Mutating a minibinder against bacterial phosphomethylpyrimidine kinase

The site posed a problem of mixed chemistry: aromatic side chains lay among acidic and basic ones on a largely helical surface. A binder had to cover the rings without leaving nearby charges buried and unpaired. The starting design was a 69-residue minibinder, and each trial mutated the working design, meaning the best so far. Structures and outcomes were all computed, with each effect judged from a modelled interface and nothing measured.

Target sequence: MKEYILNLEKEFSLIENGFKEEEESRALADYQTNNNAYTKELAFLAFKSNVYQVRMYSVFLFGYLLSYEEILIFMRDEVSKDNNWRVQEVLAKAFDEFCNQTGYEKSLPVIDDWLQNNNPNVRRAVTEGLRIWTSRPYFKDNPDEAIKRIASLKEDSSEYVRKSVGNALRDISKKFPEFIK

Starting binder: EEEYFFFFEEIERSLLKLVAEKDPKSPEEVISITKDFFKENGFYNDDQAIFLDDLIKDVVEAWERKQRQ

Modelled complex:
């Protein structure tokens, strides 16, 4: 397993601009060809890499491993502390994948918990990850439930969060112009 | 039914396209193009400035790689 990660580091360090396509494709393939216990161990070891593209790969894997509460906690508490902006983009994607597989209505307690987190990366992972909110199951039939959550962060202390909120509200206004003023 | 998109990755893709269109002759011109794009899109807070500096670096490096080809 350590040798596989060293090979990933060599391969992925060559990805120009750190674009996600190769990291995401590899994570999906490895998830599909291995059992969950192996994939979980691989993801945690890969996240320790100094190569940010390998950490992106690890977070894509975390997004598939949703039956493990420890992974959700790790994403909230440890992945959110990563200093690389591309890793934070993948965190948002992984959070949406969690909600999609769990069910968006069933995910409301986790959504609300993360939206109240002290770390703006955790709050932003929700507001950005679920974009376009009103195209998501549950929220497309309940746009007011999306709007109230997004709008509650309109005056967030973090510009990183406020930009995501603004984009999310613009998405909704294109579909439901009467709800946004 | 749109797929989730990475907001800053999509910004980087747009910047690389814009830089290619403007055909700058120096890294300083690349930086200027990128900063003008940020101003037009309202990116000017200090928290965002840290991520924006990393994004500027990535755009300059991508442009420099193309100059060597």
């Amino acid at each position: 397993m350590k040798e596989y990660i060293l090979n990933l580091e060599k391969e992925f360090s060559l990805i120009e601009n750190g674009f996600k396509e190769e990291e995401e494709s590899r994570a999906l393939a490895d998830y599909q060809t291995n059992n969950n216990a192996y994939t979980k161990e691989l993801a945690f070891l890969a996240f320790k890499s100094n190569v940010y593209q390998v950490r992106m790969y690890s977070v894509f894997l975390f997004g598939y491993l949703l039956s493990y509460e420890e992974i959700l906690i790790f994403m909230r508490d440890e992945v959110s502390k990563d200093n690389n902006w591309r890793v934070q983009e993948v965190l948002a994607k992984a959070f949406d994948e969690f909600c999609n597989q769990t069910g968006y209505e069933k995910s409301l307690p986790v959504i609300d918990d993360w939206l109240q987190n002290n770390n703006p990366n955790v709050r932003r992972a929700v507001t950005e990850g679920l974009r376009i909110w009103t195209s998501r199951p549950y929220f497309k039939d309940n746009p007011d439930e999306a709007i109230k959550r997004i709008a509650s962060l309109k005056e967030d202390s973090s510009e990183y969060v406020r930009k995501s909120v603004g984009n999310a509200l613009r998405d909704i206004s294109k579909k439901f112009p009467e709800f946004i003023k | 039914e749109e797929e989730y998109f990475f907001f800053f990755e999509e910004i980087e893709r747009s910047l690389l396209k814009l830089v290619a269109e403007k055909d700058p002759k120096s890294p300083e011109e690349v930086i200027s193009i990128t900063k003008d794009f940020f101003k037009e899109n309202g990116f000017y807070n200090d928290d965002q400035a840290i991520f924006l500096d990393d994004l500027i670096k990535d755009v300059v490096e991508a442009w420099e790689r193309k100059q060597r080809q």

Trial 1. With tyrosine 4 to valine, phenylalanine 8 to isoleucine and arginine 13 to tryptophan, predicted binding went down. The variant could not be placed reliably. In the first helix, Phe8 had rested against the target's Trp85, Glu89 and Tyr160, and Arg13 had paired with its Glu21; loop residue Tyr4 had touched its Lys93. Losing either ring or the charge could have been responsible.

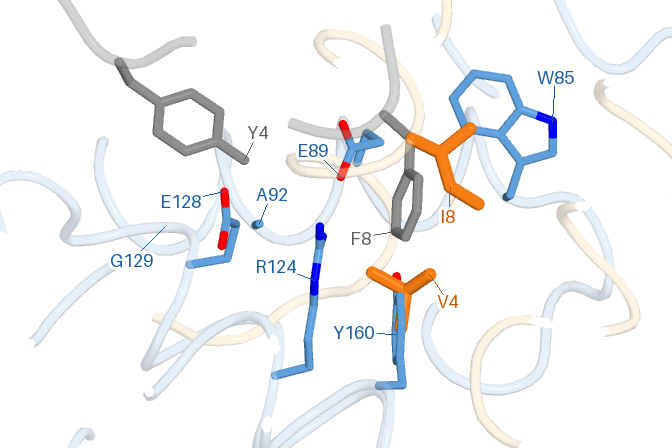
Phenylalanine 8 to isoleucine and tyrosine 4 to valine, overlaid on the earlier pose near target Trp85, Glu89 and Tyr160, with old side chains gray, new ones orange and target residues blue. Only one of the repeated predictions is pictured each time, with dashes for its possible hydrogen bonds; the text counts only contacts that most of the models share.

Trial 2. Relative to the working design, phenylalanine 51 to tyrosine and aspartate 54 to glutamine gave a better predicted binder. Loop residue Tyr51 kept its packing against the target's Trp85 and Tyr160, reached Asn83 and Asn84, and hydrogen-bonded to Asn121. In the third helix, Asp54 had only grazed target Trp85; the longer Gln54 packed against it and bonded to the backbone there and at Asn83. Both plausibly helped by finding polar partners beside the rings, and both were carried forward.

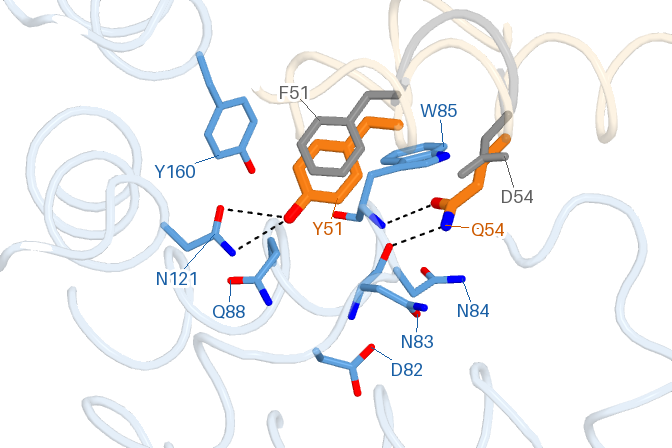
Phenylalanine 51 to tyrosine and aspartate 54 to glutamine, near target Asn83, Trp85, Asn121 and Tyr160.

Trial 3. Phenylalanine 6 to lysine, tyrosine 44 to asparagine and aspartate 58 to tryptophan sent predicted affinity sharply down. No dependable pose emerged. Loop residue Phe6 had lain among the target's Lys20, Glu89, Val90 and Lys93, where another lysine might be repelled. Tyr44 had contacted target Glu159, and tryptophan could not reproduce the salt bridge from Asp58 to target Arg86.

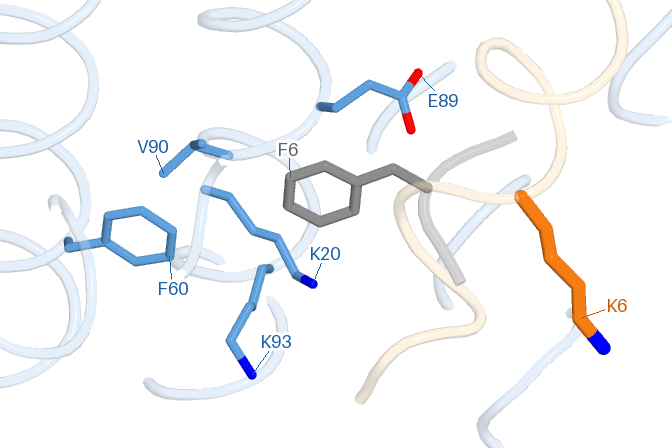
Phenylalanine 6 to lysine, near target Lys20, Phe60, Val90 and Lys93.

Trial 4. For phenylalanine 7 to glutamate, glutamate 12 to histidine and aspartate 58 to tyrosine, the predicted call was far worse. Glu12 and Asp58, on separate helices, had both paired with target Arg86, and both charges were removed. An acid also replaced Phe7, whose backbone had bonded to the target's acidic Glu89. Electrostatics offered a likely explanation, although the variant's pose was unresolved.

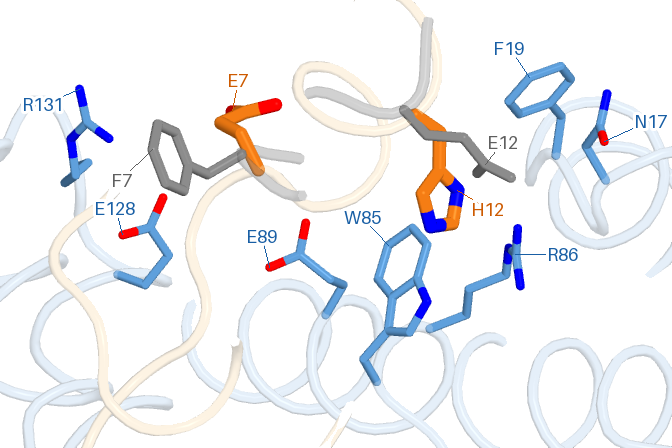
Phenylalanine 7 to glutamate and glutamate 12 to histidine, overlaid on the earlier pose near target Arg86 and Glu89.

Trial 5. With asparagine 45 to isoleucine and aspartate 47 to glutamate, predicted binding fell. In this loop, the Asn45 backbone had bonded to target Glu159, and Asp47 to target Ser158 and the Glu159 backbone. Without a trustworthy new pose, the cause remained open.

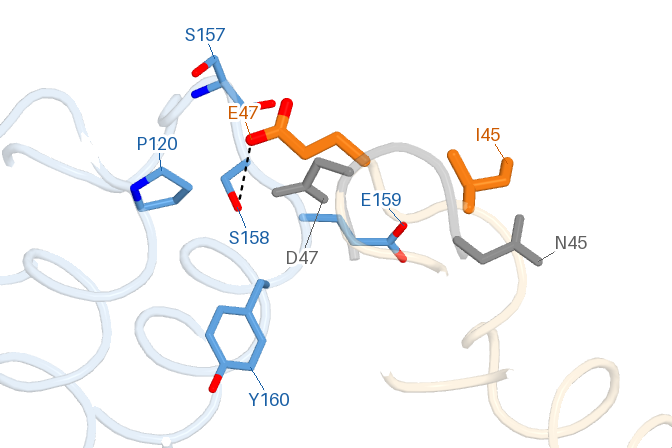
Aspartate 47 to glutamate and asparagine 45 to isoleucine, near target Ser158 and Glu159.

Trial 6. Compared with the working design, phenylalanine 8 to tyrosine, aspartate 46 to proline and leucine 55 to isoleucine made a stronger predicted binder. Tyr8 retained the old contacts and added packing against the target's Glu89 and Arg124, a polar setting that suits a hydroxyl-bearing ring. Pro46 removed a loop charge close to target Glu159, probably easing repulsion. Ile55 lay against target Trp85 as leucine had. All three were kept, their separate contributions unknown.

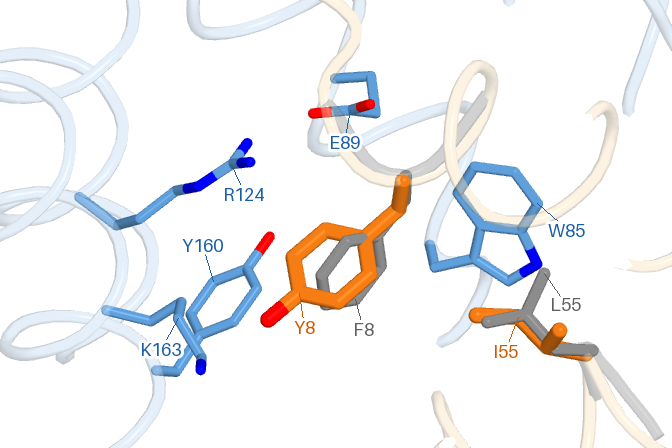
Phenylalanine 8 to tyrosine and leucine 55 to isoleucine, near target Trp85, Glu89, Arg124 and Tyr160.

Trial 7. Phenylalanine 43 to aspartate, asparagine 45 to isoleucine and aspartate 47 to glutamate moved predicted affinity steeply down. The model settled on no clear pose. The last two mutations repeated trial 5, while the first removed a loop ring that had lain against target Lys163. The opposite charge did not rescue the variant, perhaps because the lysine's hydrocarbon stem was the useful surface.

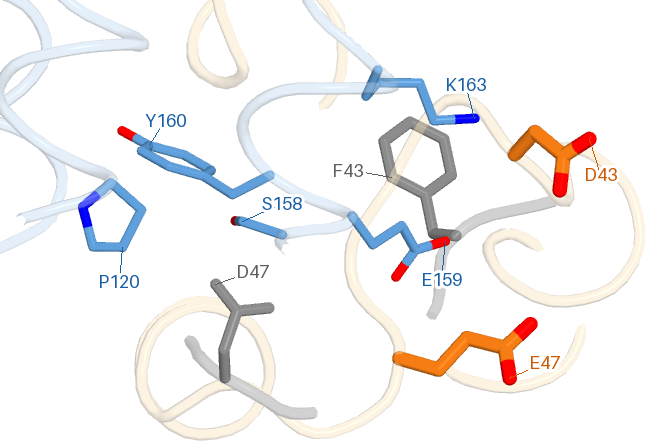
Aspartate 47 to glutamate and phenylalanine 43 to aspartate, overlaid on the earlier pose near target Ser158, Glu159 and Lys163.

Trial 8. For glutamate 9 to leucine and asparagine 45 to leucine, the prediction was far worse. In the first helix, Leu9 packed against more of the target, including Gly18, Arg86 and Glu89, but gave up the salt bridge and backbone hydrogen bond to Lys20. Leu45 leaned on target Glu159, and the backbone bonds from binder Asn41 and Tyr44 disappeared. Extra nonpolar contact apparently could not repay the polar losses.

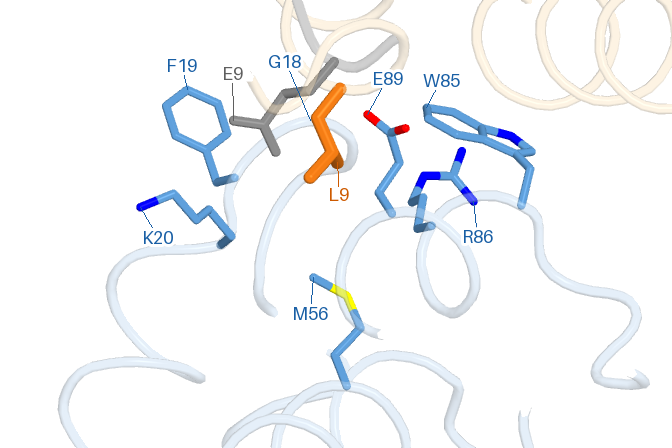
Glutamate 9 to leucine, near target Gly18, Lys20, Trp85 and Arg86.

Trial 9. With tyrosine 4 to aspartate, asparagine 41 to glutamine and aspartate 47 to glutamate, predicted binding went up. Tyr4 had no longer held a steady contact, whereas Asp4 paired with target Lys93, despite the nearby like charge of Glu24. Binder Glu3 also gained a salt bridge to target Arg136. Gln41 preserved the backbone bond to target Lys163. Glu47 let go of target Ser158, and the binder's backbone bonds to Glu159 lapsed, so those contacts appeared dispensable. The new charge pairs were the likeliest benefit, and all three mutations were retained.

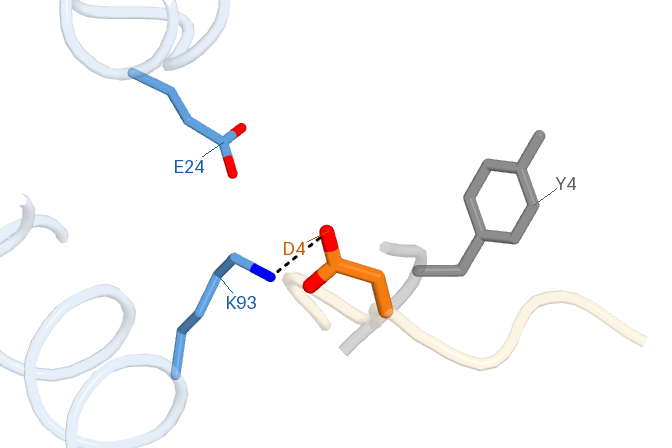
Tyrosine 4 to aspartate, near target Glu24 and Lys93.

Trial 10. Against the working design, phenylalanine 6 to glycine and phenylalanine 43 to aspartate gave a much poorer predicted binder. No reliable pose was found. Glycine offered no side chain for the patch formed by the target's Lys20, Phe60, Glu89, Val90 and Lys93, and the ring against its Lys163 was removed as well.

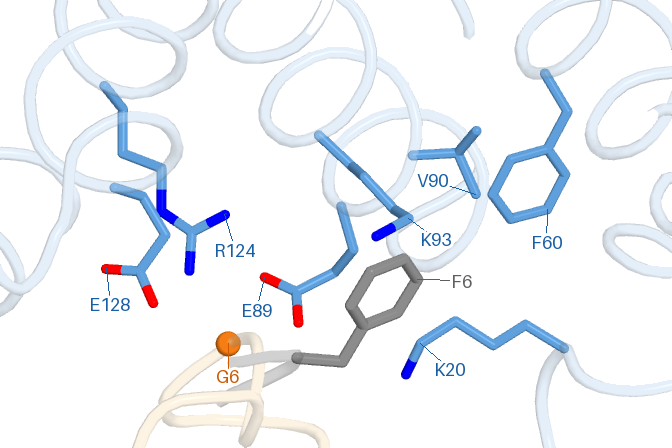
Phenylalanine 6 to glycine, near target Lys20, Phe60, Val90 and Lys93.

Trial 11. Phenylalanine 6 to glycine, phenylalanine 43 to leucine and isoleucine 50 to asparagine took predicted affinity far down. Gly6 merely brushed the target's Glu89 and Glu128, Leu43 failed to hold its Lys163, and binder Tyr8 left its Arg124. Asn50 gained a bond to the target's Asn83 backbone, which seemed small compensation for the missing rings.

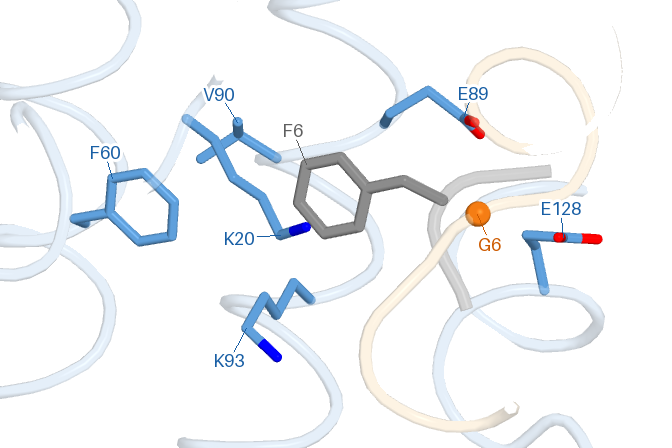
Phenylalanine 6 to glycine, near target Phe60, Glu89 and Glu128.

Trial 12. For phenylalanine 6 to glycine, phenylalanine 43 to leucine and tyrosine 51 to phenylalanine, the predicted verdict was much worse. Gly6 and Leu43 again made little contact. Phe51 stayed against the target's Trp85 and Tyr160 but lost Gln88 and the bond to Asn121. The similar result in trial 11 suggested that the shared mutations could account for much of the drop.

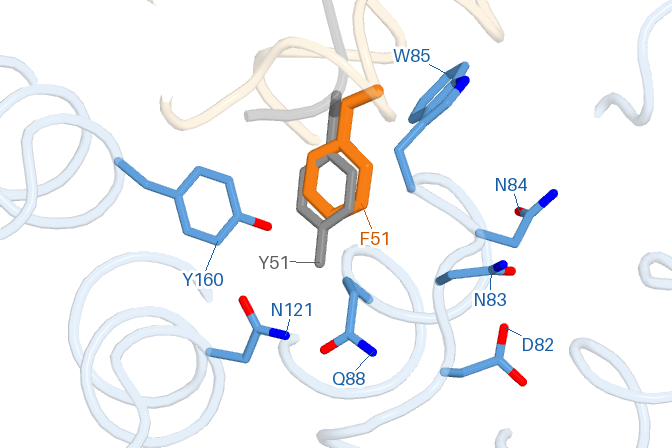
Tyrosine 51 to phenylalanine, near target Trp85, Gln88, Asn121 and Tyr160.

Trial 13. With glutamate 3 to serine, aspartate 4 to threonine and arginine 65 to glutamate, predicted binding dropped greatly. Ser3 and Thr4 only skimmed the target around Ile132, losing the salt bridges to its Arg136 and Lys93. In the third helix, Glu65 lost arginine's hold on the target's Glu16 and Asn17. Charge pairing thus failed at both ends of the binder, a probable cause.

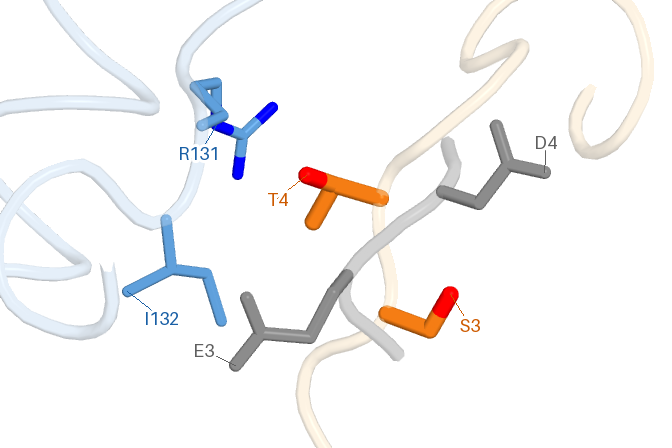
Aspartate 4 to threonine and glutamate 3 to serine, with the old binder overlaid on the new pose near target Arg131 and Ile132.

Trial 14. Relative to the working design, asparagine 45 to isoleucine and glutamine 48 to isoleucine made a far weaker predicted binder. These loop positions had lacked steady contacts and now packed against the target's Glu159 and Tyr160, respectively. Elsewhere, binder Glu3 lost target Arg136 and binder Tyr8 lost target Arg124. The added packing may have shifted the binder away from more valuable partners.

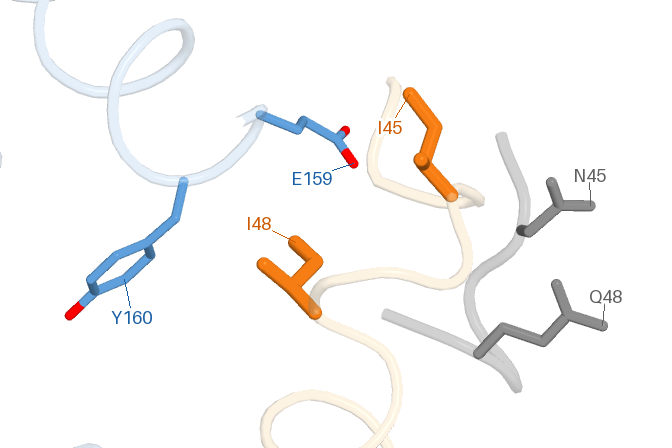
Glutamine 48 and asparagine 45 to isoleucine, with the old binder overlaid on the new pose near target Glu159 and Tyr160.

Trial 15. Glutamine 41 to asparagine, phenylalanine 43 to methionine and alanine 62 to serine pushed predicted affinity far down. Asn41 kept the backbone bond to target Lys163, and Ser62 grazed target Asn17 as alanine had. Met43 scarcely reached target Lys163, suggesting that a flexible chain was a poor substitute for the ring. The bonds from binder Glu3 to target Arg136 and binder Arg65 to target Asn17 also vanished.

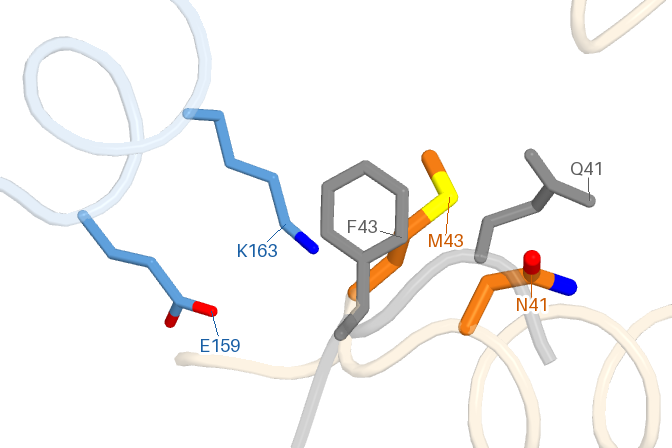
Glutamine 41 to asparagine and phenylalanine 43 to methionine, near target Glu159 and Lys163.

Trial 16. For phenylalanine 5 to leucine, tyrosine 8 to leucine and glutamine 41 to histidine, the predicted call was far worse. The pose was uncertain. Phe5 had covered the target's Arg131 and Ile132, and Tyr8 had spanned its Trp85, Glu89, Arg124 and Tyr160; leucine may have been too small for either surface. Gln41 had bonded only through its backbone.

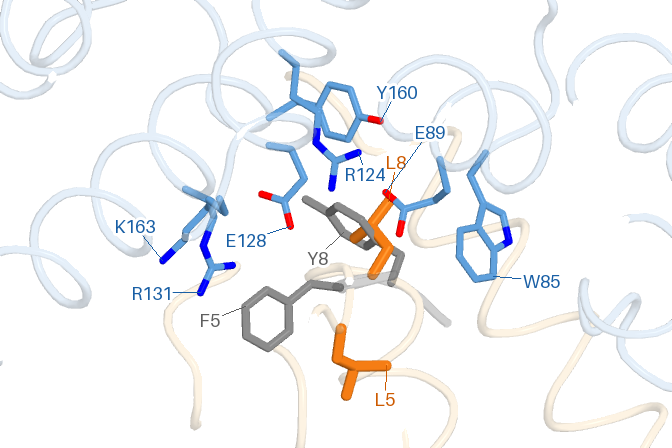
Tyrosine 8 and phenylalanine 5 to leucine, near target Trp85, Arg124, Arg131 and Tyr160.

Trial 17. With isoleucine 50 to histidine and tyrosine 51 to phenylalanine, predicted binding declined. His50 made no steady contact where isoleucine had grazed target Asn121. Phe51 kept all the tyrosine's packing but lost the hydrogen bond to that asparagine, and binder Glu3 lost target Arg136. This was consistent with a useful hydroxyl at position 51, without isolating it.

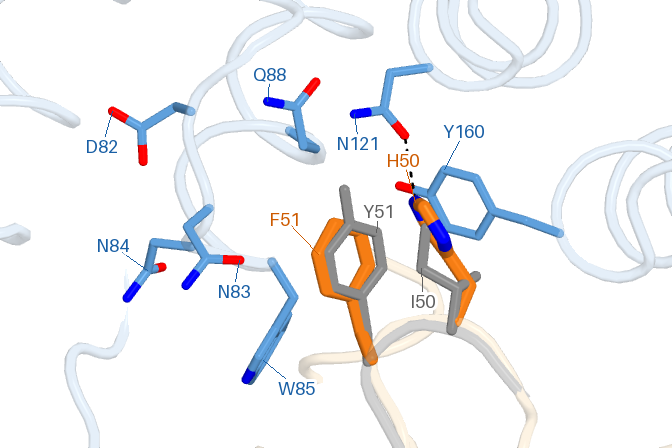
Tyrosine 51 to phenylalanine and isoleucine 50 to histidine, near target Trp85, Gln88, Asn121 and Tyr160.

Trial 18. Compared with the working design, glutamate 3 to lysine, phenylalanine 5 to leucine and tyrosine 51 to tryptophan gave a much weaker predicted binder. It could not be positioned with confidence. Lys3 reversed the charge that had paired with target Arg136, Leu5 removed the ring over target Arg131, and Trp51 was bulkier and lacked the hydroxyl. Any of these could have contributed.

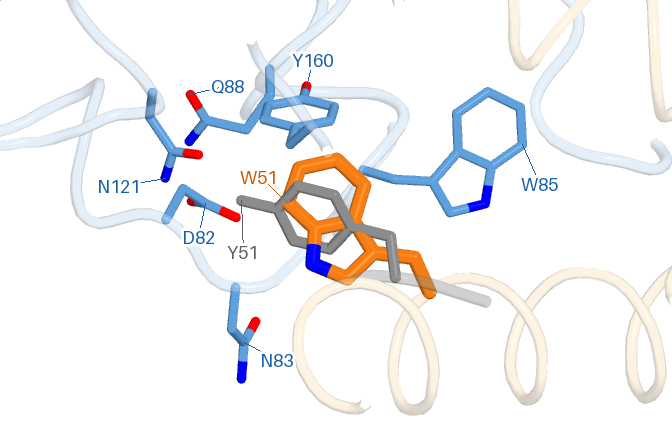
Tyrosine 51 to tryptophan, near target Trp85, Gln88, Asn121 and Tyr160.

The best design overall came from trial 9 and carried the mutations of trials 2, 6 and 9. It was predicted to bind far better than the start, with a confidently modelled interface.

Final binder: EEEDFFFYEEIERSLLKLVAEKDPKSPEEVISITKDFFKEQGFYNPEQAIYLDQIIKDVVEAWERKQRQ

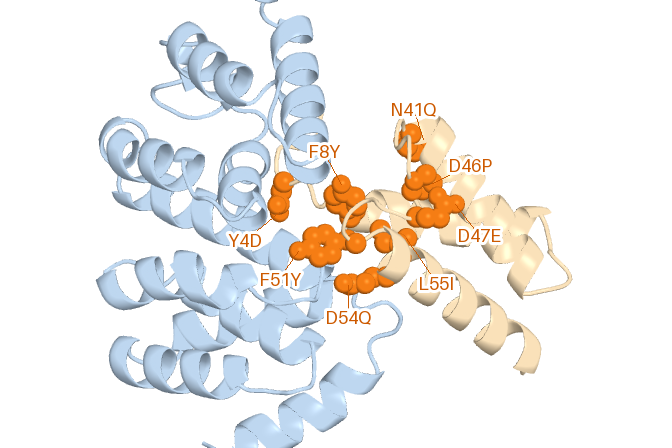
The final complex, with the target pale blue, the binder pale orange and side chains that differ from the start as orange spheres.

Every trial combined mutations, so the preferences of single positions remained inferences. The predictions favored an aromatic core: binder Phe6 against the target's Phe60 and Val90, Phe5 against its Arg131 and Ile132, and Phe43 against its Lys163. Around the target's Trp85 and Tyr160 they favored tyrosine at binder positions 8 and 51, supported by Gln54 and Ile55, so that packing came with polar groups.

Around that core they favored complementary charges: acids at binder positions 3, 4 and 9 for the target's Arg136, Lys93 and Lys20, acids at 12 and 58 for its Arg86, and arginines at 13 and 65 for its Glu21 and Glu16. They disfavored combinations that replaced the core rings with smaller or charged side chains, removed salt bridges, or put a branched hydrophobic residue at binder position 45, beside the target's Glu159.